# Minibinder variants against ribosomal protein bL17

Target, large ribosomal subunit protein bL17 from Sulfurihydrogenibium sp.: MRHRVKTKSFHRKKEQREALFINLAKSLILNGKVETTLPKAKALRSFVEKLVTLAKEDTIHSKRLVAQRLKDQKVAKKLYTEIAPLFKERNGGYTRIYKLENRRIGDGGEKALIEFVEYPS

Starting design, a 90-residue helical minibinder: SDPRDEAARREEEELLAETRQKVIDLLERLADPSLSEEEKERIKRRIFKGLEDMAFVLVGLGYVPVDGIEEKYEEMAEKAEKAIEYYLNQ

Here is the predicted structure of the unmutated complex.
Amino acid sequence: MRHRVKTKSFHRKKEQREALFINLAKSLILNGKVETTLPKAKALRSFVEKLVTLAKEDTIHSKRLVAQRLKDQKVAKKLYTEIAPLFKERNGGYTRIYKLENRRIGDGGEKALIEFVEYPS
Amino acid sequence: SDPRDEAARREEEELLAETRQKVIDLLERLADPSLSEEEKERIKRRIFKGLEDMAFVLVGLGYVPVDGIEEKYEEMAEKAEKAIEYYLNQ
């Protein structure tokens, strides 16, 4: 008997959490900002800022790695052609997080906004 | 090592501890005999959402790869199910 039977209503399907994480990262890149929970926003910051640093290298290898980690070549291309160049003279700190006070999701989670500090117009 | 990298890692470790503590606090609330069944279910949903947040934080720290999120969540969920049963029977 699998232990998970009692928690089926509280679990997501297999691989949904991986897809959620990657889709949040892609939304941040495509839209310049995304709303989520504070812990998720901080995890996205760590992941996406490493991708920006990688994309700034502007090599065939770094571009392939960015696309591999995002699992999306179009989104990766936006990152290394449009976003990363804006941070040529900055080392880290490519995003900022705003805690959205008094905003709650249905389970009582704390909302946050993560956005790039520079973004193409 | 770079002091800025160490500070960022320390901040993320503190976030992990804070997120874990929120789950523990929710678990302990389940021992309150005055809770309605609806309140118990709401608390359980918050517990499992907290576990999902913890899995994301572990990925941000680099302790778990992105494709390991689900396995890590399931590991924590199994332990949480046992803890929930324990606290509900207090």

The site on bL17 mixes basic residues (R12, R17, K40, K42, R45) with nonpolar ones (F10, L20, F21, I22, P39, F47), and includes a loop around D107. Binder helix 1 runs past target P39, K42 and R45, helix 2 spans target F10, K40 and F21, and helix 3 lies against target R17 and F21.

All structures and binding effects described here are computed predictions, not measurements. Each round makes one swap in the incumbent, the best design up to that point.

## Round 1: E52Y

Binder E52, on helix 2, rests against target R17 and forms salt bridges with R17 and K40. With E52Y, the design is likely a far poorer binder than the incumbent. No reliable pose is predicted, so the tyrosine's contacts are unknown. A bulky neutral ring is presumably a poor substitute for a carboxylate between basic side chains. The starting design stays.

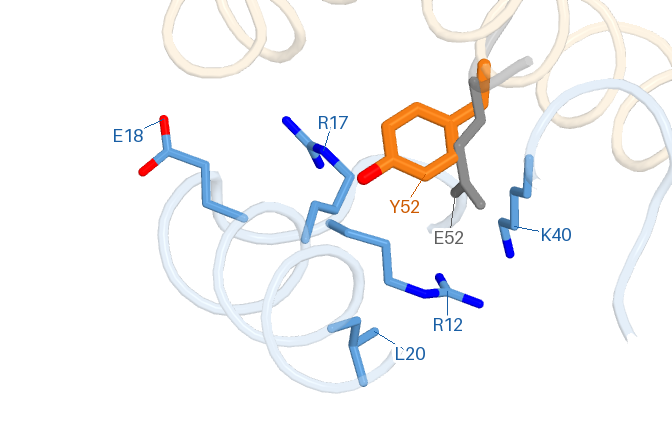
E52Y near target R12, R17, E18, L20 and K40, with the old side chain in gray, the new one in orange and target residues in blue. Dashes in these pictures mark polar contacts in a single prediction; the text goes by what most predictions agree on, which may be fewer bonds.

## Round 2: K49N

Binder K49, on helix 2, lies against target D107. Status of K49N: predicted affinity greatly improved over the incumbent. N49 only grazes target K40, so its direct contacts do not explain the gain. One possibility is that removing a positive charge eases the approach to this basic surface. The K49N variant becomes the incumbent.

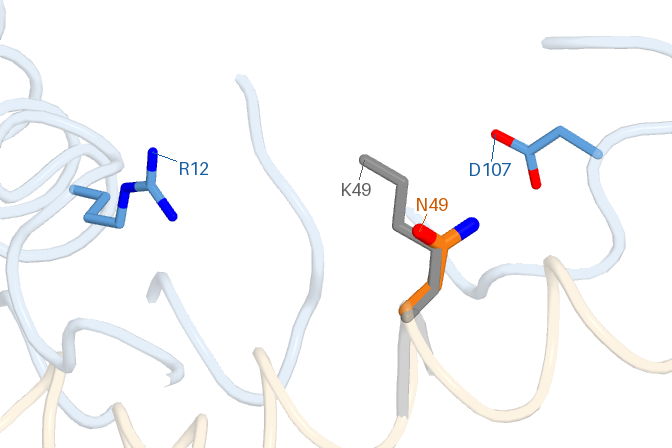
K49N beside target R12 and D107.

## Round 3: D53Y

In the incumbent, D53 on helix 2 hydrogen-bonds to target T37, touches P39 and forms a salt bridge with K40. Introduced into the binder, D53Y gives a predicted affinity that is severely compromised. The variant cannot be placed on the target with confidence. Tyrosine carries no charge to pair with K40, and it is probably too large for the space the short aspartate occupies. D53 stays.

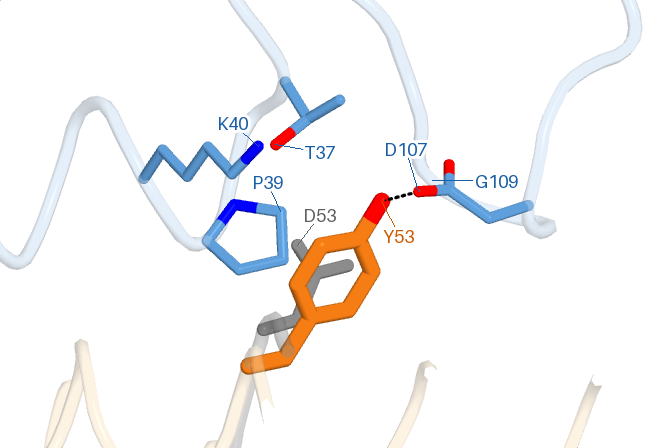
D53Y among target T37, P39, K40, D107 and G109.

## Round 4: T19L

Binder T19, on helix 1, makes only glancing contact with target P39. T19L likely makes a poorer binder than the incumbent. The leucine does settle against P39, but binder Y73 loses its hydrogen bond to target R17. The longer side chain may nudge the helices enough to disturb the interface elsewhere, and the swap is dropped.

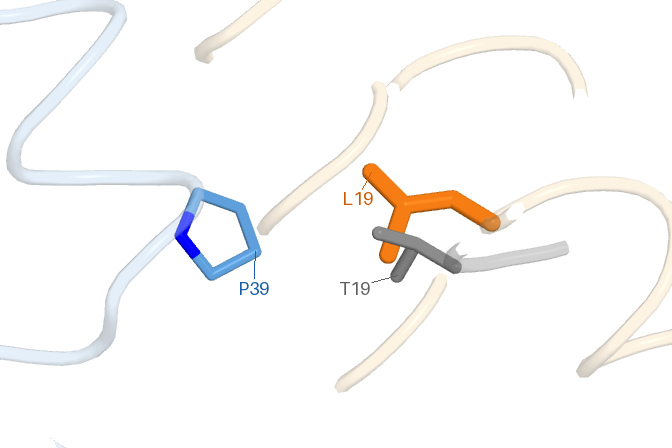
T19L next to target P39.

## Round 5: L15F

Binder L15, on helix 1, sits against target P39 and K42. Status of L15F: computed affinity diminished versus the incumbent. F15 touches the same residues, but the binder shifts. Binder D53 loses its hydrogen bond to target T37 and its salt bridge with K40, and binder D5 comes close to the like-charged target E49. Binder E12 gains a salt bridge with target R45, apparently too little to compensate. The ring seems too bulky for the existing pose, and L15 stays.

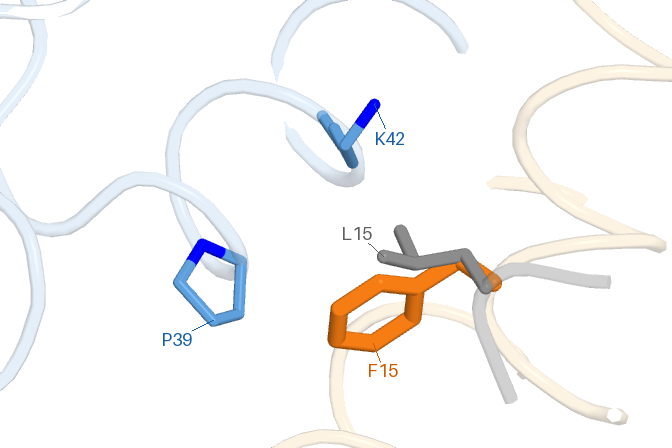
L15F with target P39 and K42.

## Round 6: E74K

Binder E74, on helix 3, has no lasting contact with the target. E74K gives a modelled affinity that is conserved. The lysine finds no steady partner either, which probably explains why a charge reversal matters so little here. The incumbent keeps E74.

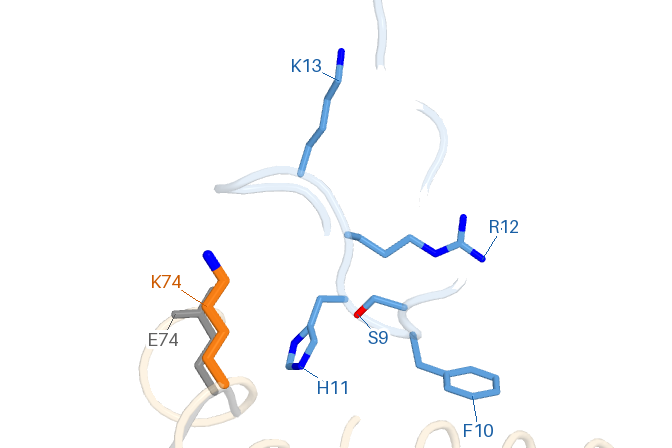
E74K near target S9, F10, H11, R12 and K13.

## Round 7: E70W

Binder E70, on helix 3, lies against target R17, forms a salt bridge with it and hydrogen-bonds to the backbone of Q16 and R17. With E70W, the design is likely a poorer binder than the incumbent. W70 leans on target K14 instead, and binder Y73 loses its hydrogen bond to R17. Binder K44, R45 and F48 gain contact with target F10, but that packing apparently cannot replace the polar network around R17. E70 stays.

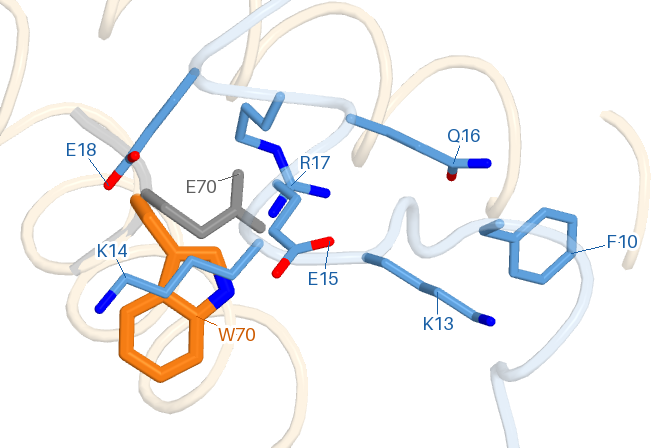
E70W alongside target F10 and the stretch from K13 to E18.

## Round 8: L15W

This swap puts tryptophan where binder L15 meets target P39 and K42. Status of L15W: predicted affinity diminished versus the incumbent. W15 keeps those neighbors, but the pose moves. Binder E52 loses its salt bridge with target K40, and binder D53 its hydrogen bond to target T37. Binder R4 and D5 end up near like charges, target R90 and E49 respectively. As with phenylalanine, a large ring appears to lever the binder away from useful helix 2 contacts. The swap is dropped.

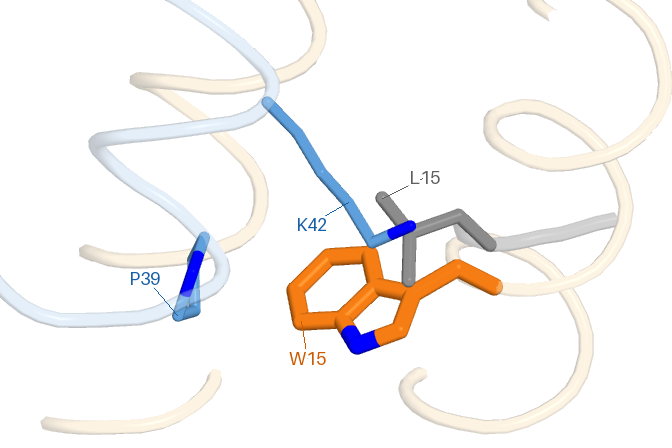
L15W with target P39 and K42.

## Round 9: E11G

Binder E11, on helix 1, forms salt bridges with target K42 and R45. Introduced into the binder, E11G gives an expected affinity that is severely compromised. Glycine scarcely reaches K42, and the binder repositions, losing the hydrogen bonds from its E12 to target S46 and from its D53 to target T37. The missing charge pairing is a likely cause, and glycine may also loosen the helix. E11 stays.

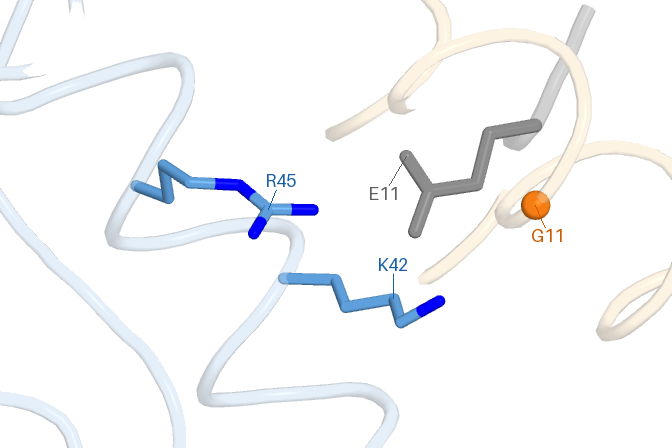
E11G beside target K42 and R45.

## Round 10: E11R

Here arginine replaces binder E11, the salt-bridge partner of target K42 and R45. E11R likely makes a far poorer binder than the incumbent. R11 holds no stable contact with the target, and the pose changes. Arginine is comfortable in helices, so this result points toward charge: a positive side chain is probably repelled where the glutamate is attracted. The incumbent is unchanged.

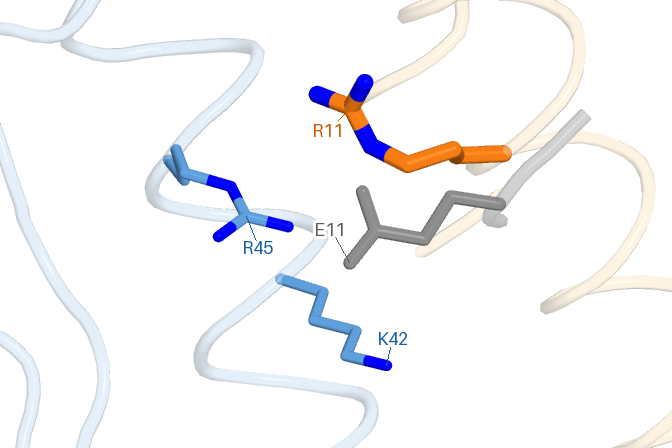
E11R beside target K42 and R45.

## Round 11: L15T

Threonine takes the place of binder L15, which rests on target P39 and K42. Status of L15T: predicted affinity improved over the incumbent. T15 keeps that packing and adds a hydrogen bond to K42. Elsewhere, binder F48 meets target F10, binder E52 gains a salt bridge with target R12, and binder E74 hydrogen-bonds to target H11. Set against the aromatic variants, this suggests that the position suits a compact side chain with a polar group for the lysine. K49N+L15T becomes the incumbent.

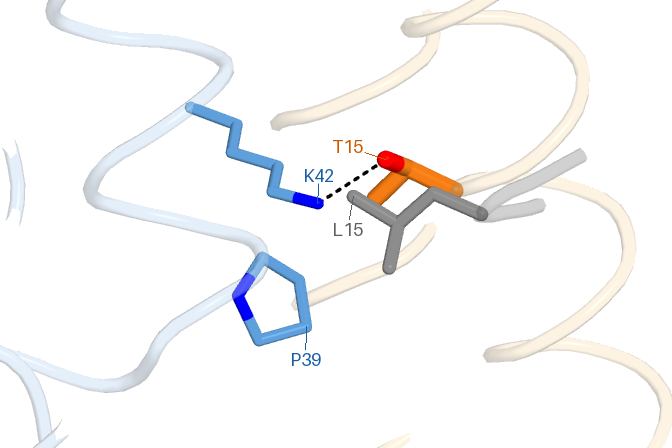
L15T with target P39 and K42.

## Round 12: Y73V

Binder Y73, on helix 3, lies against target R17 and hydrogen-bonds to the backbone of target F10. Y73V gives a computed affinity that is heavily compromised. V73 touches F10 and R17, but its side chain cannot make the hydrogen bond. Nonpolar contact alone seems insufficient, since tyrosine offers both a far-reaching hydroxyl and an aromatic face suited to arginine. Y73 stays.

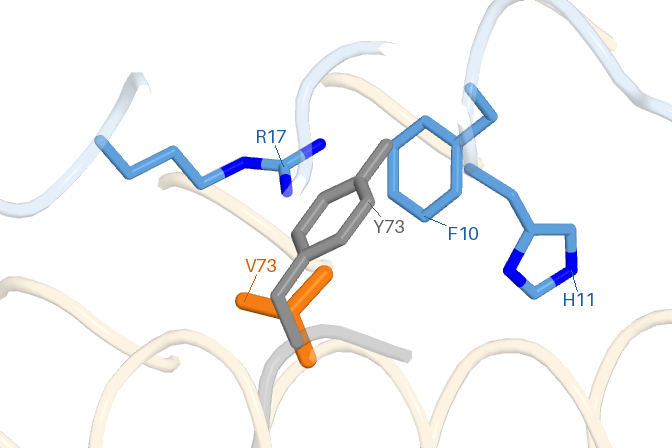
Y73V near target F10, H11 and R17.

## Round 13: E11Q

In this incumbent, binder E11 forms a salt bridge with target R45. With E11Q, the design is likely a poorer binder. Q11 only brushes R45, and a new hydrogen bond from the backbone of binder G60 to target S46 does not appear to offset the loss. Glutamine has nearly the shape of glutamate without its charge, so together with glycine and arginine it suggests that the negative charge is what matters. The swap is dropped.

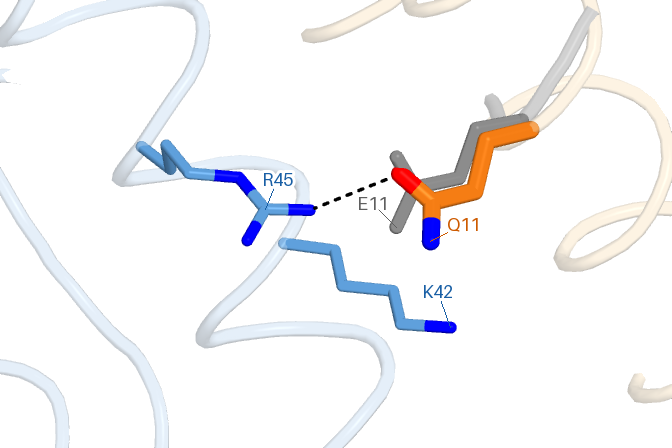
E11Q beside target K42 and R45.

## Round 14: D2S

Binder D2 sits in the N-terminal loop with no regular partner on the target. Status of D2S: predicted affinity retained from the incumbent. S2 also stays clear of the target, the likely reason for the tolerance. Binder F56 picks up target L24 and binder E52 loses its salt bridge with target R12, with little net effect. The incumbent keeps D2.

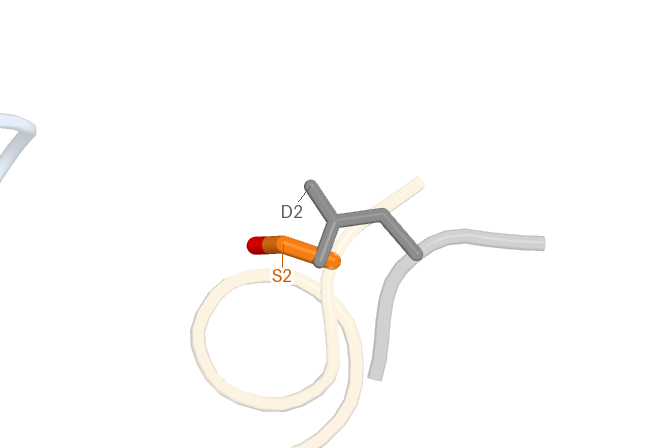
D2S, with no target residue close enough to be drawn.

## Round 15: R46L

Binder R46, on helix 2, leans on target D107. Introduced into the binder, R46L gives a modelled affinity that is conserved. L46 just skims target D107 and G108, while binder F56 gains contact with target L24. The arginine's contact with this loop probably contributes little, or its loss is balanced elsewhere. The swap is not carried forward.

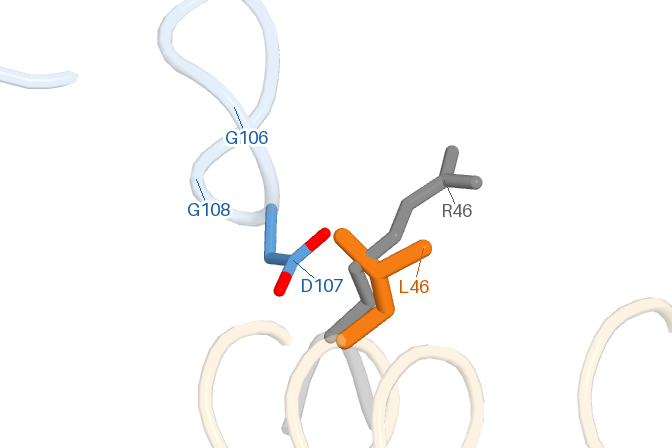
R46L next to target G106, D107 and G108.

## Round 16: Y73R

Arginine replaces binder Y73, which hydrogen-bonds to the target F10 backbone and rests on target R17. Y73R likely makes a far poorer binder than the incumbent. R73 still touches R17, but now brings like charges together, and the backbone hydrogen bond is gone. Binder E52 and I69 also lose their packing against R17. Valine and arginine both give up the aromatic ring and the bond to F10, a plausible shared cause, with repulsion probably adding to it here. Y73 stays.

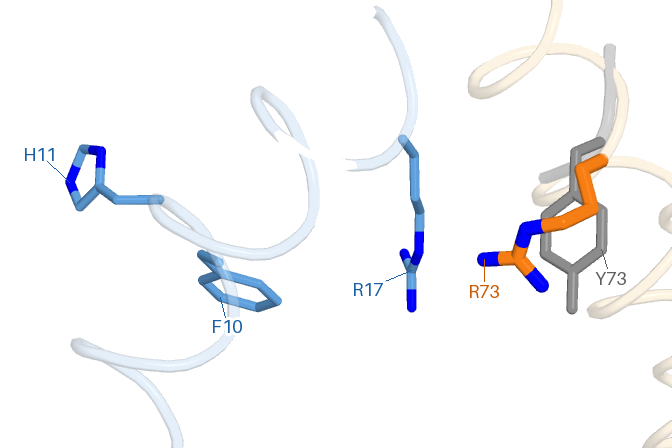
Y73R near target F10, H11 and R17.

## Round 17: T19V

Binder T19, in light contact with target P39, is swapped for valine. Status of T19V: expected affinity retained from the incumbent. V19 sits against P39 and binder F56 reaches target L24, while binder E52 and E74 lose their links to target R12 and H11 respectively. Valine is close to threonine in size, which may be why it is tolerated where leucine is not. Neither variant profits overall from closer contact with P39, and T19 stays.

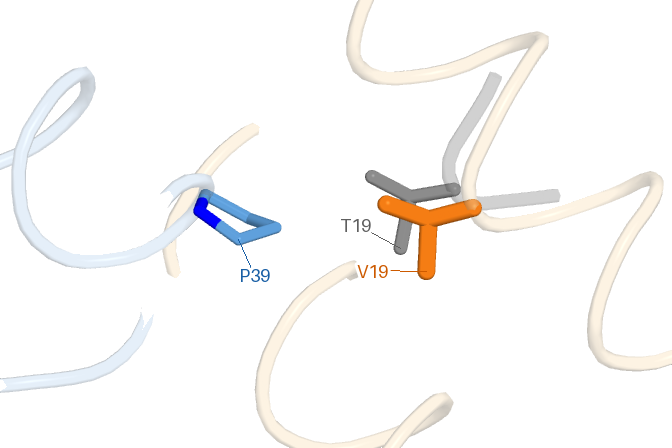
T19V next to target P39.

## The resulting design

The best design of the series is K49N+L15T, predicted to bind far better than the start: SDPRDEAARREEEETLAETRQKVIDLLERLADPSLSEEEKERIKRRIFNGLEDMAFVLVGLGYVPVDGIEEKYEEMAEKAEKAIEYYLNQ

Its interface is modelled with confidence. Binder T15 hydrogen-bonds to target K42, and binder N49 hydrogen-bonds to the backbone of target D107, a contact not seen when K49N is first introduced. Binder K22 also forms a salt bridge with target E110.

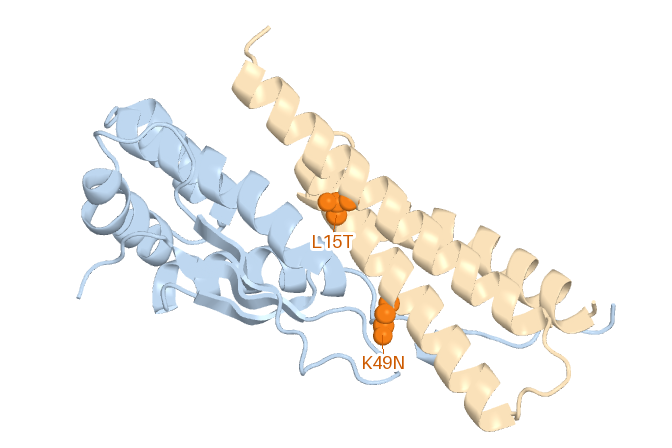
The whole final complex, with the target in pale blue, the binder in pale orange and the side chains changed by K49N+L15T as orange spheres.

## What bL17 wants from a binder

The predictions favor acidic side chains facing the target's basic ones: binder E11 at target R45, binder E52 and D53 around target K40, and binder E52 and E70 at target R17. They also favor tyrosine at binder position 73, where it covers R17 and reaches the backbone of target F10. Every replacement tried at these positions lowers predicted affinity.

Compact, neutral polar residues fare best among those tried at binder positions 49 and 15, with asparagine near the target D107 loop and threonine against target P39 and K42. Binder position 19 accepts threonine or valine. Binder F56, V59, V66 and I69 cover the nonpolar patch around target F21 and binder F48 meets target F10, although no swap tests their contribution. Binder positions 2, 46 and 74 each tolerate the one swap tried.

The predictions disfavor large aromatics at binder position 15 or in place of the acids at 52, 53 and 70, leucine at 19, loss of the negative charge at 11, and a small or positive side chain at 73. Added packing does not appear to pay when it costs the binder its salt bridges and hydrogen bonds around target R17 and K40.